Client: The target is an HTH luxR-type domain-containing protein from an unclassified Sporosarcina. What chemical problem does its site pose?

Consultant: It mixes exposed hydrophobic side chains with charges of both signs and a loop offering backbone hydrogen bonds. A binder has to cover the greasy parts while satisfying the polar ones. All structures and binding effects here are predictions, and none is measured.

Client: The target, possibly one domain of the protein, is: MTEKQIEELLKDYHWMVNSVRVMRENLQDVGGKLTAQYGIEAAMPKAQGGSSDPVYTEVVRRSKHFKTIEGYENKIKLIQEYIHIIQDTREKEVLHWILEGKGYSWIARHMGLSHTHIKRFFSSIAKKISKDVQDVQNVQKCI

The starting minibinder is: SEEKKAIKELEKLMNELDNAMKNPPSKKELKKKLKKIKKAADKLAKSAGSSGGKSEIALLLLKVDHKLERLDDRD

Here is the predicted structure of the unmutated complex.
């Protein structure tokens, strides 16, 4: 993954976490009775029923949510695996607030630094994570 | 139906926003557009009858709030 890709991933972290929460809460509220019916087999081709079937329509909707949740959770896990490489105290604080969904201006005011300083700290964080992710990916390709 | 038309209107507004981001107007103009979309989505959330529709509106509102928060990151 490139530095730019890591930057976008980190900026989206808070939104992905909240989106997963909303989607899982919706599944829990509706699916208390449906969860037993929609196990592993619910993710499979009962979707061959017609689009007018209320049960089929709900299965398709939930299957799309599970796919989206899985995608977001995989990205969240990736971030969580790599954030520990950031050791600098100020970089840790910047990263913390980015993962809490704060923008550069808010972080700058909170830390008593300029917007430009926060942007530079964030770019440094993303570069370090990108390099470490690339090193793991290169080892996996050799194996 | 009225719900279907309102969802289409919100999708149209979001598409207009995405196109505007290619040649971005000022932060003030983007904030105004996002607040307009948020107001329309809040209205729709009050009238939504289906659980699936309520979930989609909630996810749209999260996306709008995310974009509003990220306006700080632009120079």
């Amino acid at each position: 993954m490139t530095e730019k890709q890591i930057e976008e991933l980190l900026k989206d972290y808070h939104w992905m976490v909240n989106s997963v929460r909303v989607m899982r809460e919706n599944l829990q509220d509706v699916g208390g009775k449906l969860t037993a019916q929609y196990g592993i087999e619910a993710a499979m081709p009962k979707a061959q029923g017609g689009s007018s079937d209320p049960v089929y329509t709900e299965v398709v909707r939930r299957s799309k949510h599970f796919k989206t949740i899985e995608g977001y959770e995989n990205k969240i896990k990736l971030i969580q695996e790599y954030i520990h490489i950031i050791q600098d105290t100020r970089e840790k604080e910047v990263l913390h607030w980015i993962l809490e969904g704060k923008g550069y201006s808010w972080i700058a005011r909170h830390m008593g630094l300029s917007h430009t300083h926060i942007k530079r700290f964030f770019s440094s964080i993303a570069k370090k994570i990108s390099k470490d992710v690339q090193d793991v990916q290169n080892v996996q390709k050799c194996i | 139906s009225e719900e279907k038309k309102a969802i289409k209107e919100l999708e149209k507004l979001m598409n207009e926003l995405d196109n505007a981001m290619k040649n971005p107007p000022s932060k003030k103009e983007l904030k105004k557009k996002l607040k307009k979309i948020k107001k329309a989505a809040d209205k729709l959330a009050k009238s939504a009858g289906s659980s699936g529709g309520k979930s989609e509106i909630a996810l749209l509102l999260l996306k709008v709030d995310h974009k509003l928060e990220r306006l700080d990151d632009r120079d």

How do they meet?

Consultant: Through the binder's third helix. Its Leu59 and Leu62 lie around target Val22, its His66 meets target Trp15, and its Glu69, Arg70 and Asp73 hydrogen-bond to the target backbone from Gly101 to Tyr104.

Client: What does p.Leu62Glu + p.Glu69Gln do to the binder?

Consultant: It scores below the start, which remains the working design. Leu62 originally rests against target Asn18 and Val22, and Glu69 bonds to the backbone of target Gly103. The mutant has no reliable docking arrangement, so its contacts are unknown. Burying a carboxylate could be costly, but the two mutations cannot be separated.

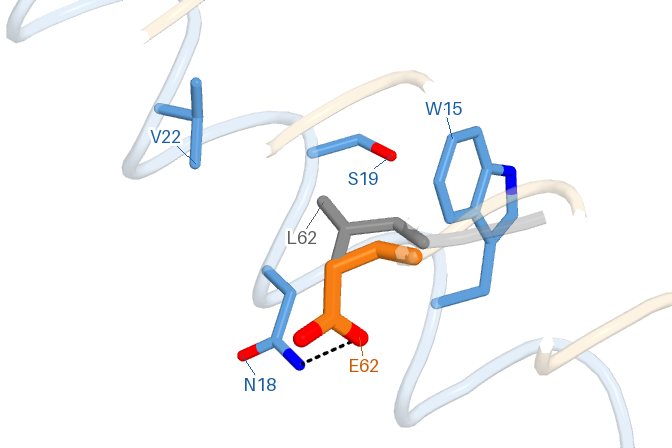
Position 62 in p.Leu62Glu, with the old side chain gray, the new one orange, and target Trp15, Asn18, Ser19 and Val22 blue. Only one of the repeated predictions is pictured each time, with dashes for its possible hydrogen bonds; the description keeps to bonds found in a majority of the models.

Client: And p.Ser51Asn?

Consultant: It is predicted to be tolerated, with no real gain, and is not kept. Serine, in the third helix, grazes target Asn26 and Val30, while asparagine grazes Asn26 and Asp29. Exchanging small polar groups at the rim seems to matter little.

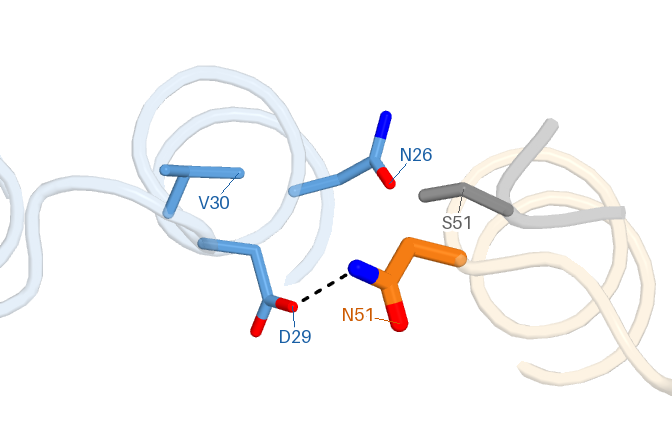
The p.Ser51Asn mutation beside target Asn26, Asp29 and Val30.

Client: What about p.Ile7Glu + p.Ser55Val?

Consultant: Computed binding goes up, and this becomes the working design. Neither residue at position 7, in the first helix, holds a steady target contact in this comparison. Val55 sits against target Asn26 as serine does, but with more nonpolar surface. Elsewhere, binder Glu56 gains a hydrogen bond to target His65 and binder Lys63 meets target Trp15, while binder Asp72 leaves target Ser105. Neither mutation can take the credit alone.

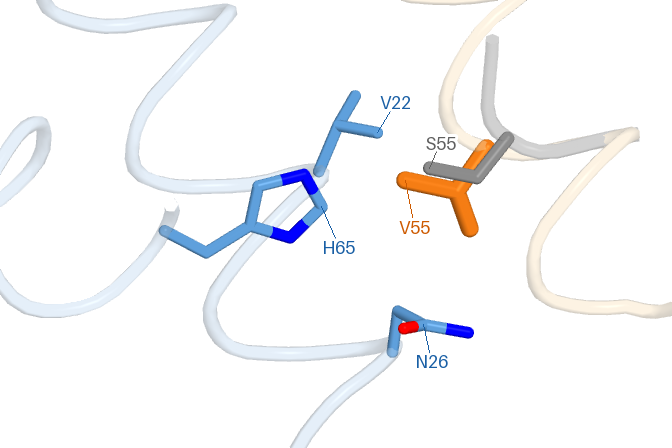
The p.Ser55Val mutation with target Val22, Asn26 and His65.

Client: How does p.Gly53Ile fare?

Consultant: The calculation favors it, so it is carried forward. Neither residue makes lasting contact with the target, so the contacts don't explain this. Replacing a flexible glycine may steady the third helix.

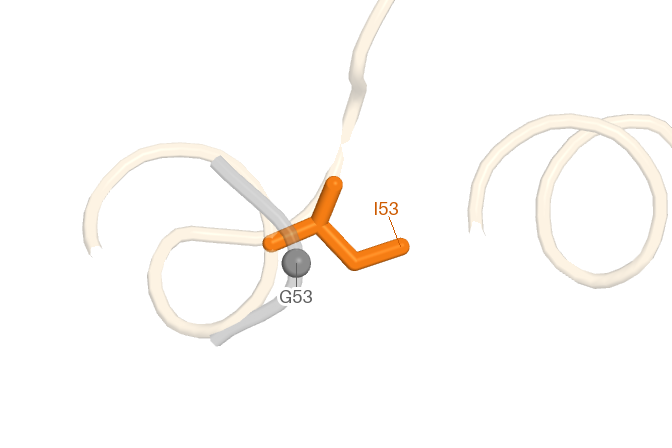
The p.Gly53Ile mutation, with no target residue near enough to draw.

Client: What happens with p.Glu56Asp?

Consultant: It scores above the working design and replaces it. Aspartate preserves glutamate's packing and salt bridge with target Arg61, and its hydrogen bond to target His65. Binder Val55 now also reaches target Met23 and His65. Perhaps the shorter acid lets the helix settle closer.

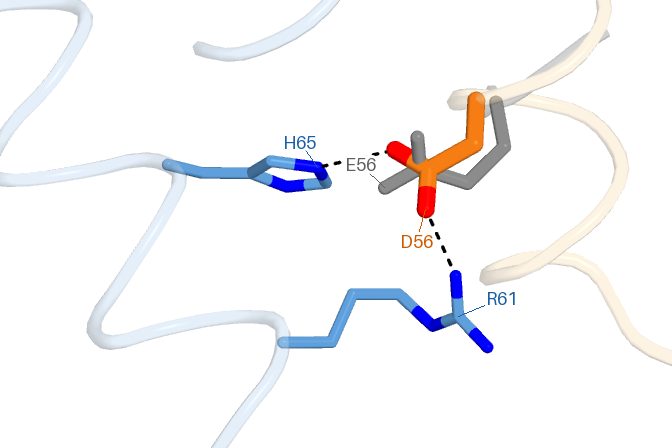
The p.Glu56Asp mutation with target Arg61 and His65.

Client: Take p.Arg70Val + p.Asp73Gln.

Consultant: Computed binding goes down sharply. In the working design, Arg70 hydrogen-bonds to the backbone of target Lys11, Ile98 and Lys102, whereas valine has no polar side chain to do so and loses contact. Asp73 forms a salt bridge with target Lys11 and bonds to the backbone of target Tyr104. Glutamine gives these up, lying against target Gly103 and bonding to His115 through backbone. Either loss could be responsible.

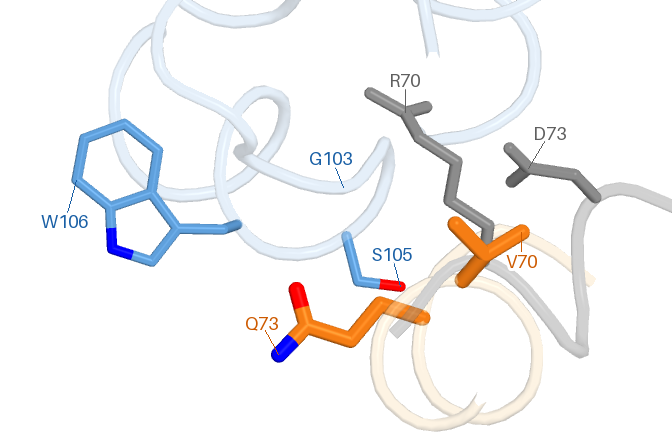
The p.Arg70Val + p.Asp73Gln mutations near target Gly103, Ser105 and Trp106, with the old binder laid onto the new pose.

Client: What about p.Gly52Ala?

Consultant: It is predicted to be very damaging. Gly52, in the third helix, only brushes target Glu58 and Arg61. Alanine presses against Arg61, while binder Asp56 loses its packing there and binder Val55 leaves target Met23. Further along, binder Arg70 pairs with target Glu8 and Asp12, close to the like charge of Lys11. I infer that even a methyl group is enough to displace the helix.

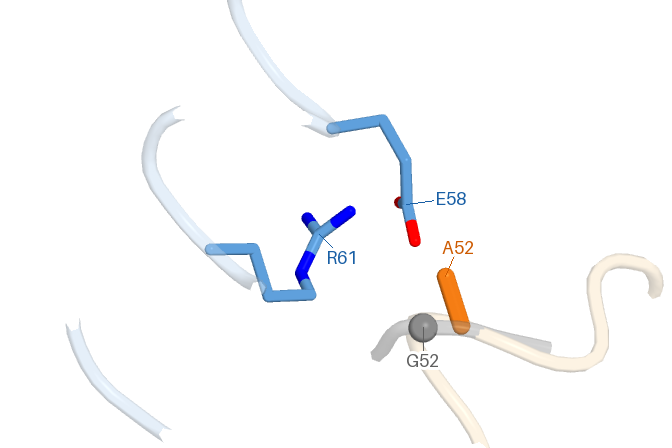
The p.Gly52Ala mutation beside target Glu58 and Arg61.

Client: And p.Ser50Gln?

Consultant: Computed binding is essentially unchanged, and serine stays. This binder loop position has no consistent target contact with either residue. A hydrogen bond appears between binder Asp72 and target Ser105, without evident benefit.

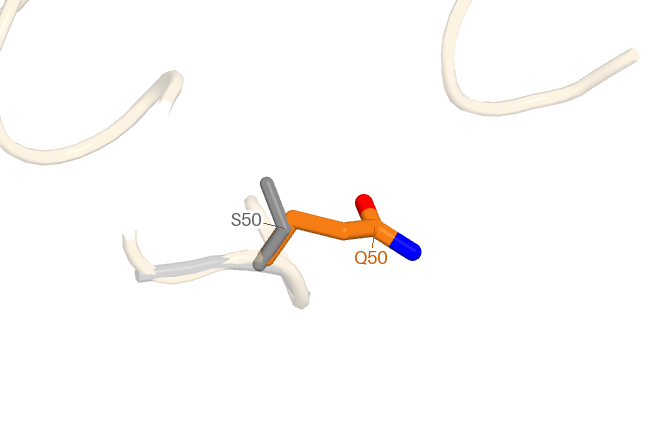
The p.Ser50Gln mutation, with no target residue within drawing range.

Client: How does p.Asp73Tyr compare?

Consultant: The mutant is expected to be a weaker binder. Tyrosine leans on target Gly103, but lacks aspartate's salt bridge to Lys11 and its hydrogen bond to the Tyr104 backbone. Binder Val55 also loses target Met23 and His65, and new contacts elsewhere do not compensate. A compact acid appears to suit this spot better than a neutral ring.

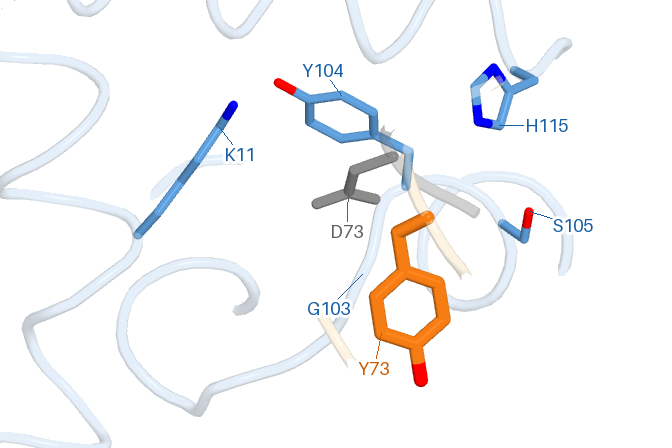
The p.Asp73Tyr mutation among target Lys11, Gly103, Tyr104, Ser105 and His115.

Client: What comes of p.Glu7Tyr + p.Leu62Arg?

Consultant: It scores far below the working design, where Glu7 by now forms a salt bridge with target Arg61 and Leu62 rests against target Asn18. No trustworthy complex emerges for the mutant. Tyrosine removes a useful-looking charge and arginine puts one in a hydrophobic position, so either may be at fault.

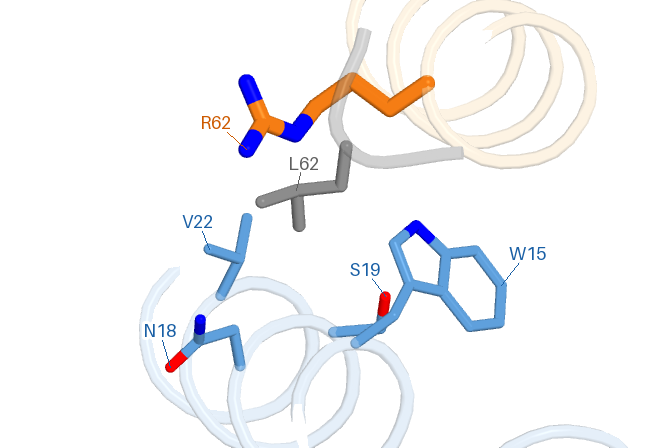
The p.Leu62Arg mutation with target Trp15, Asn18, Ser19 and Val22.

Client: And p.Glu69Arg?

Consultant: The calculation disfavors it. Glutamate lies along target Lys102 and hydrogen-bonds to the Gly103 backbone, while arginine merely skims Gly101. Binder Arg70 also loses its bonds to the backbone of target Lys11 and Ile98, pairing with Glu8 and Asp12 instead. Arginine cannot accept a hydrogen bond as glutamate does, which probably loosens the hold on the loop.

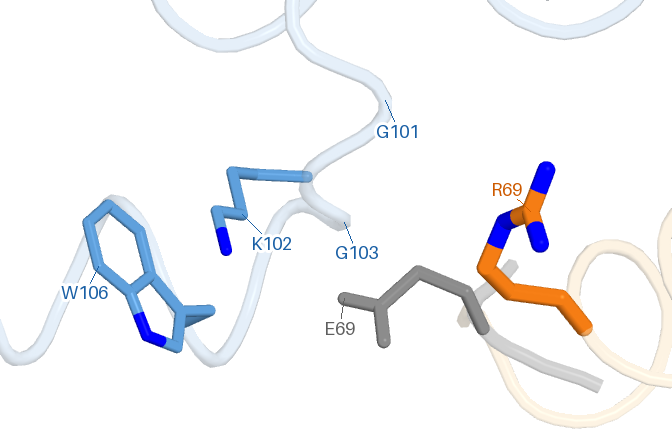
The p.Glu69Arg mutation near target Gly101, Lys102, Gly103 and Trp106.

Client: What about p.Glu69Val + p.Arg70Lys?

Consultant: This is expected to be a much weaker binder. Val69 makes only glancing contact with the target loop, losing the Gly103 bond. Lys70 keeps the positive charge but trades arginine's backbone bonds for salt bridges with target Glu8 and Asp12. Arginine's branched tip can donate to several carbonyls over a wider span, which may matter, although this pair does not isolate it.

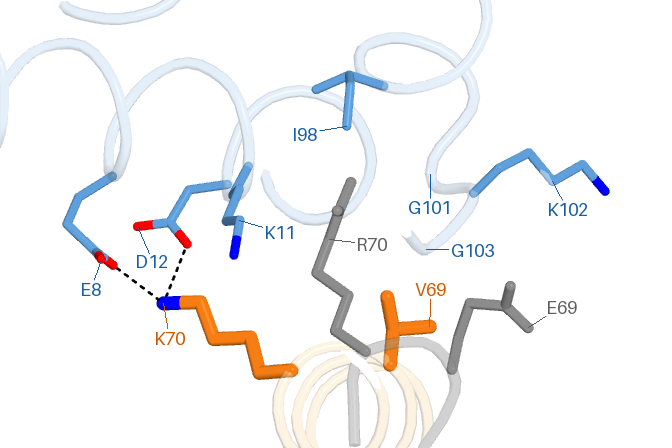
The p.Glu69Val + p.Arg70Lys mutations with target Glu8, Lys11, Asp12, Ile98 and Gly101 to Gly103.

Client: What does p.Leu62Lys do?

Consultant: Computed binding falls steeply. Leucine nestles against target Asn18, but with lysine the binder cannot be placed with confidence. This time position 62 alone is responsible, plausibly because a charge is hard to bury near target Trp15 and Val22.

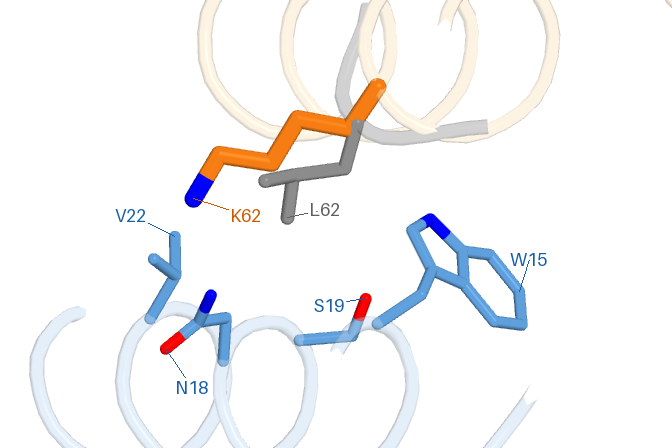
The p.Leu62Lys mutation facing target Trp15, Asn18, Ser19 and Val22.

Client: And p.Asp72Leu?

Consultant: It is strongly disfavored by the calculation. Asp72, late in the third helix, has a backbone hydrogen bond with target His115, whereas leucine makes no stable contact. Binder Glu69 also lets go of target Lys102 and Gly103, and binder Arg70 turns toward target Glu8 and Asp12. The whole end of the helix seems to shift, though the contacts don't show why.

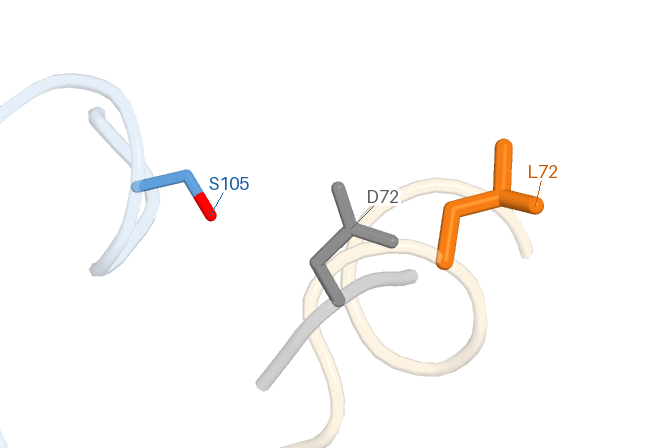
The p.Asp72Leu mutation beside target Ser105.

Client: How about p.Leu62Gly?

Consultant: It scores below the working design. Glycine loses leucine's contact with target Asn18 and scarcely reaches Trp15, and a new bond from binder His66 to the backbone of target Lys11 does not make up for it. Together with the charged substitutions, this suggests that the position needs nonpolar bulk, and that leaving a gap costs less than inserting lysine.

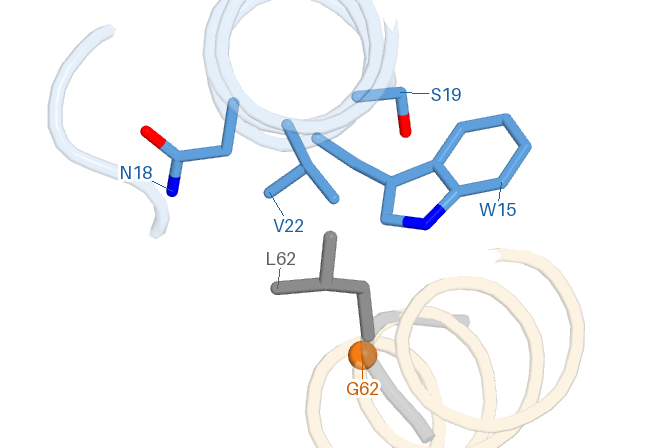
The p.Leu62Gly mutation with target Trp15, Asn18, Ser19 and Val22.

Client: And p.His66Asn?

Consultant: It is predicted to be advantageous and is adopted. Histidine hydrogen-bonds to target Asp12 and Trp15. Asparagine stays against the Trp15 ring but bonds to the backbone of target Lys11. The smaller amide may simply fit this polar spot more comfortably.

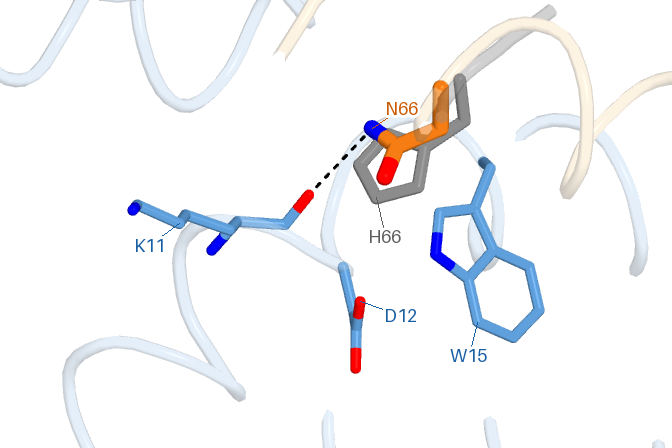
The p.His66Asn mutation with target Lys11, Asp12 and Trp15.

Client: Which design is best overall?

Consultant: The one carrying p.Ile7Glu + p.Gly53Ile + p.Ser55Val + p.Glu56Asp + p.His66Asn. It scores far above the start, with a confidently predicted interface.

Its sequence is: SEEKKAEKELEKLMNELDNAMKNPPSKKELKKKLKKIKKAADKLAKSAGSSGIKVDIALLLLKVDNKLERLDDRD

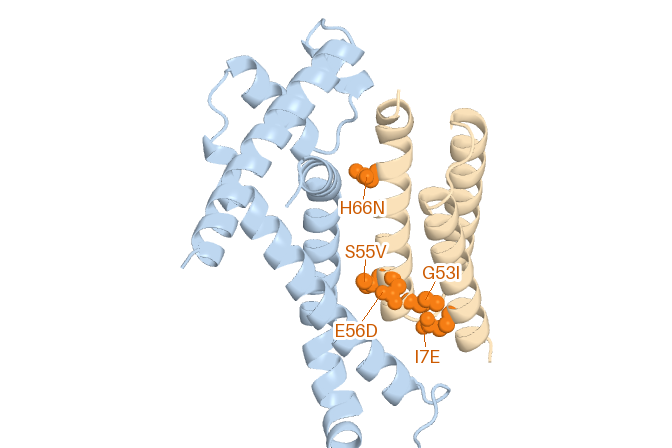
The final complex, with the target pale blue, the binder pale orange, and side chains that differ from the start as orange spheres.

Client: So what does this target want from a binder?

Consultant: The predictions favor a helix with a nonpolar middle and polar anchors on either side. Binder Val55, Leu59 and Leu62 cover the target surface from Asn18 to Asn26, although Leu59 is never varied. At one end, the short acid Asp56 engages target Arg61 and His65, with binder Glu7 also pairing with Arg61. Nearby, glycine is preferred to alanine at binder position 52, and isoleucine to glycine at 53.

Toward the other end, binder Lys63 and the small amide of Asn66 lie against target Trp15. Binder Glu69, Arg70 and Asp73 hydrogen-bond to target backbone, with Asp73 also pairing with target Lys11, and Asp72 is best retained. The evidence for Arg70 comes only from paired mutations.

The calculations argue against a charge or a gap at position 62, added bulk at 52, and replacing the acids at 69, 72 or 73 with basic or hydrophobic residues. New salt bridges to target Glu8 and Asp12 are no sign of progress, since here they appear only in mutants predicted to bind more weakly.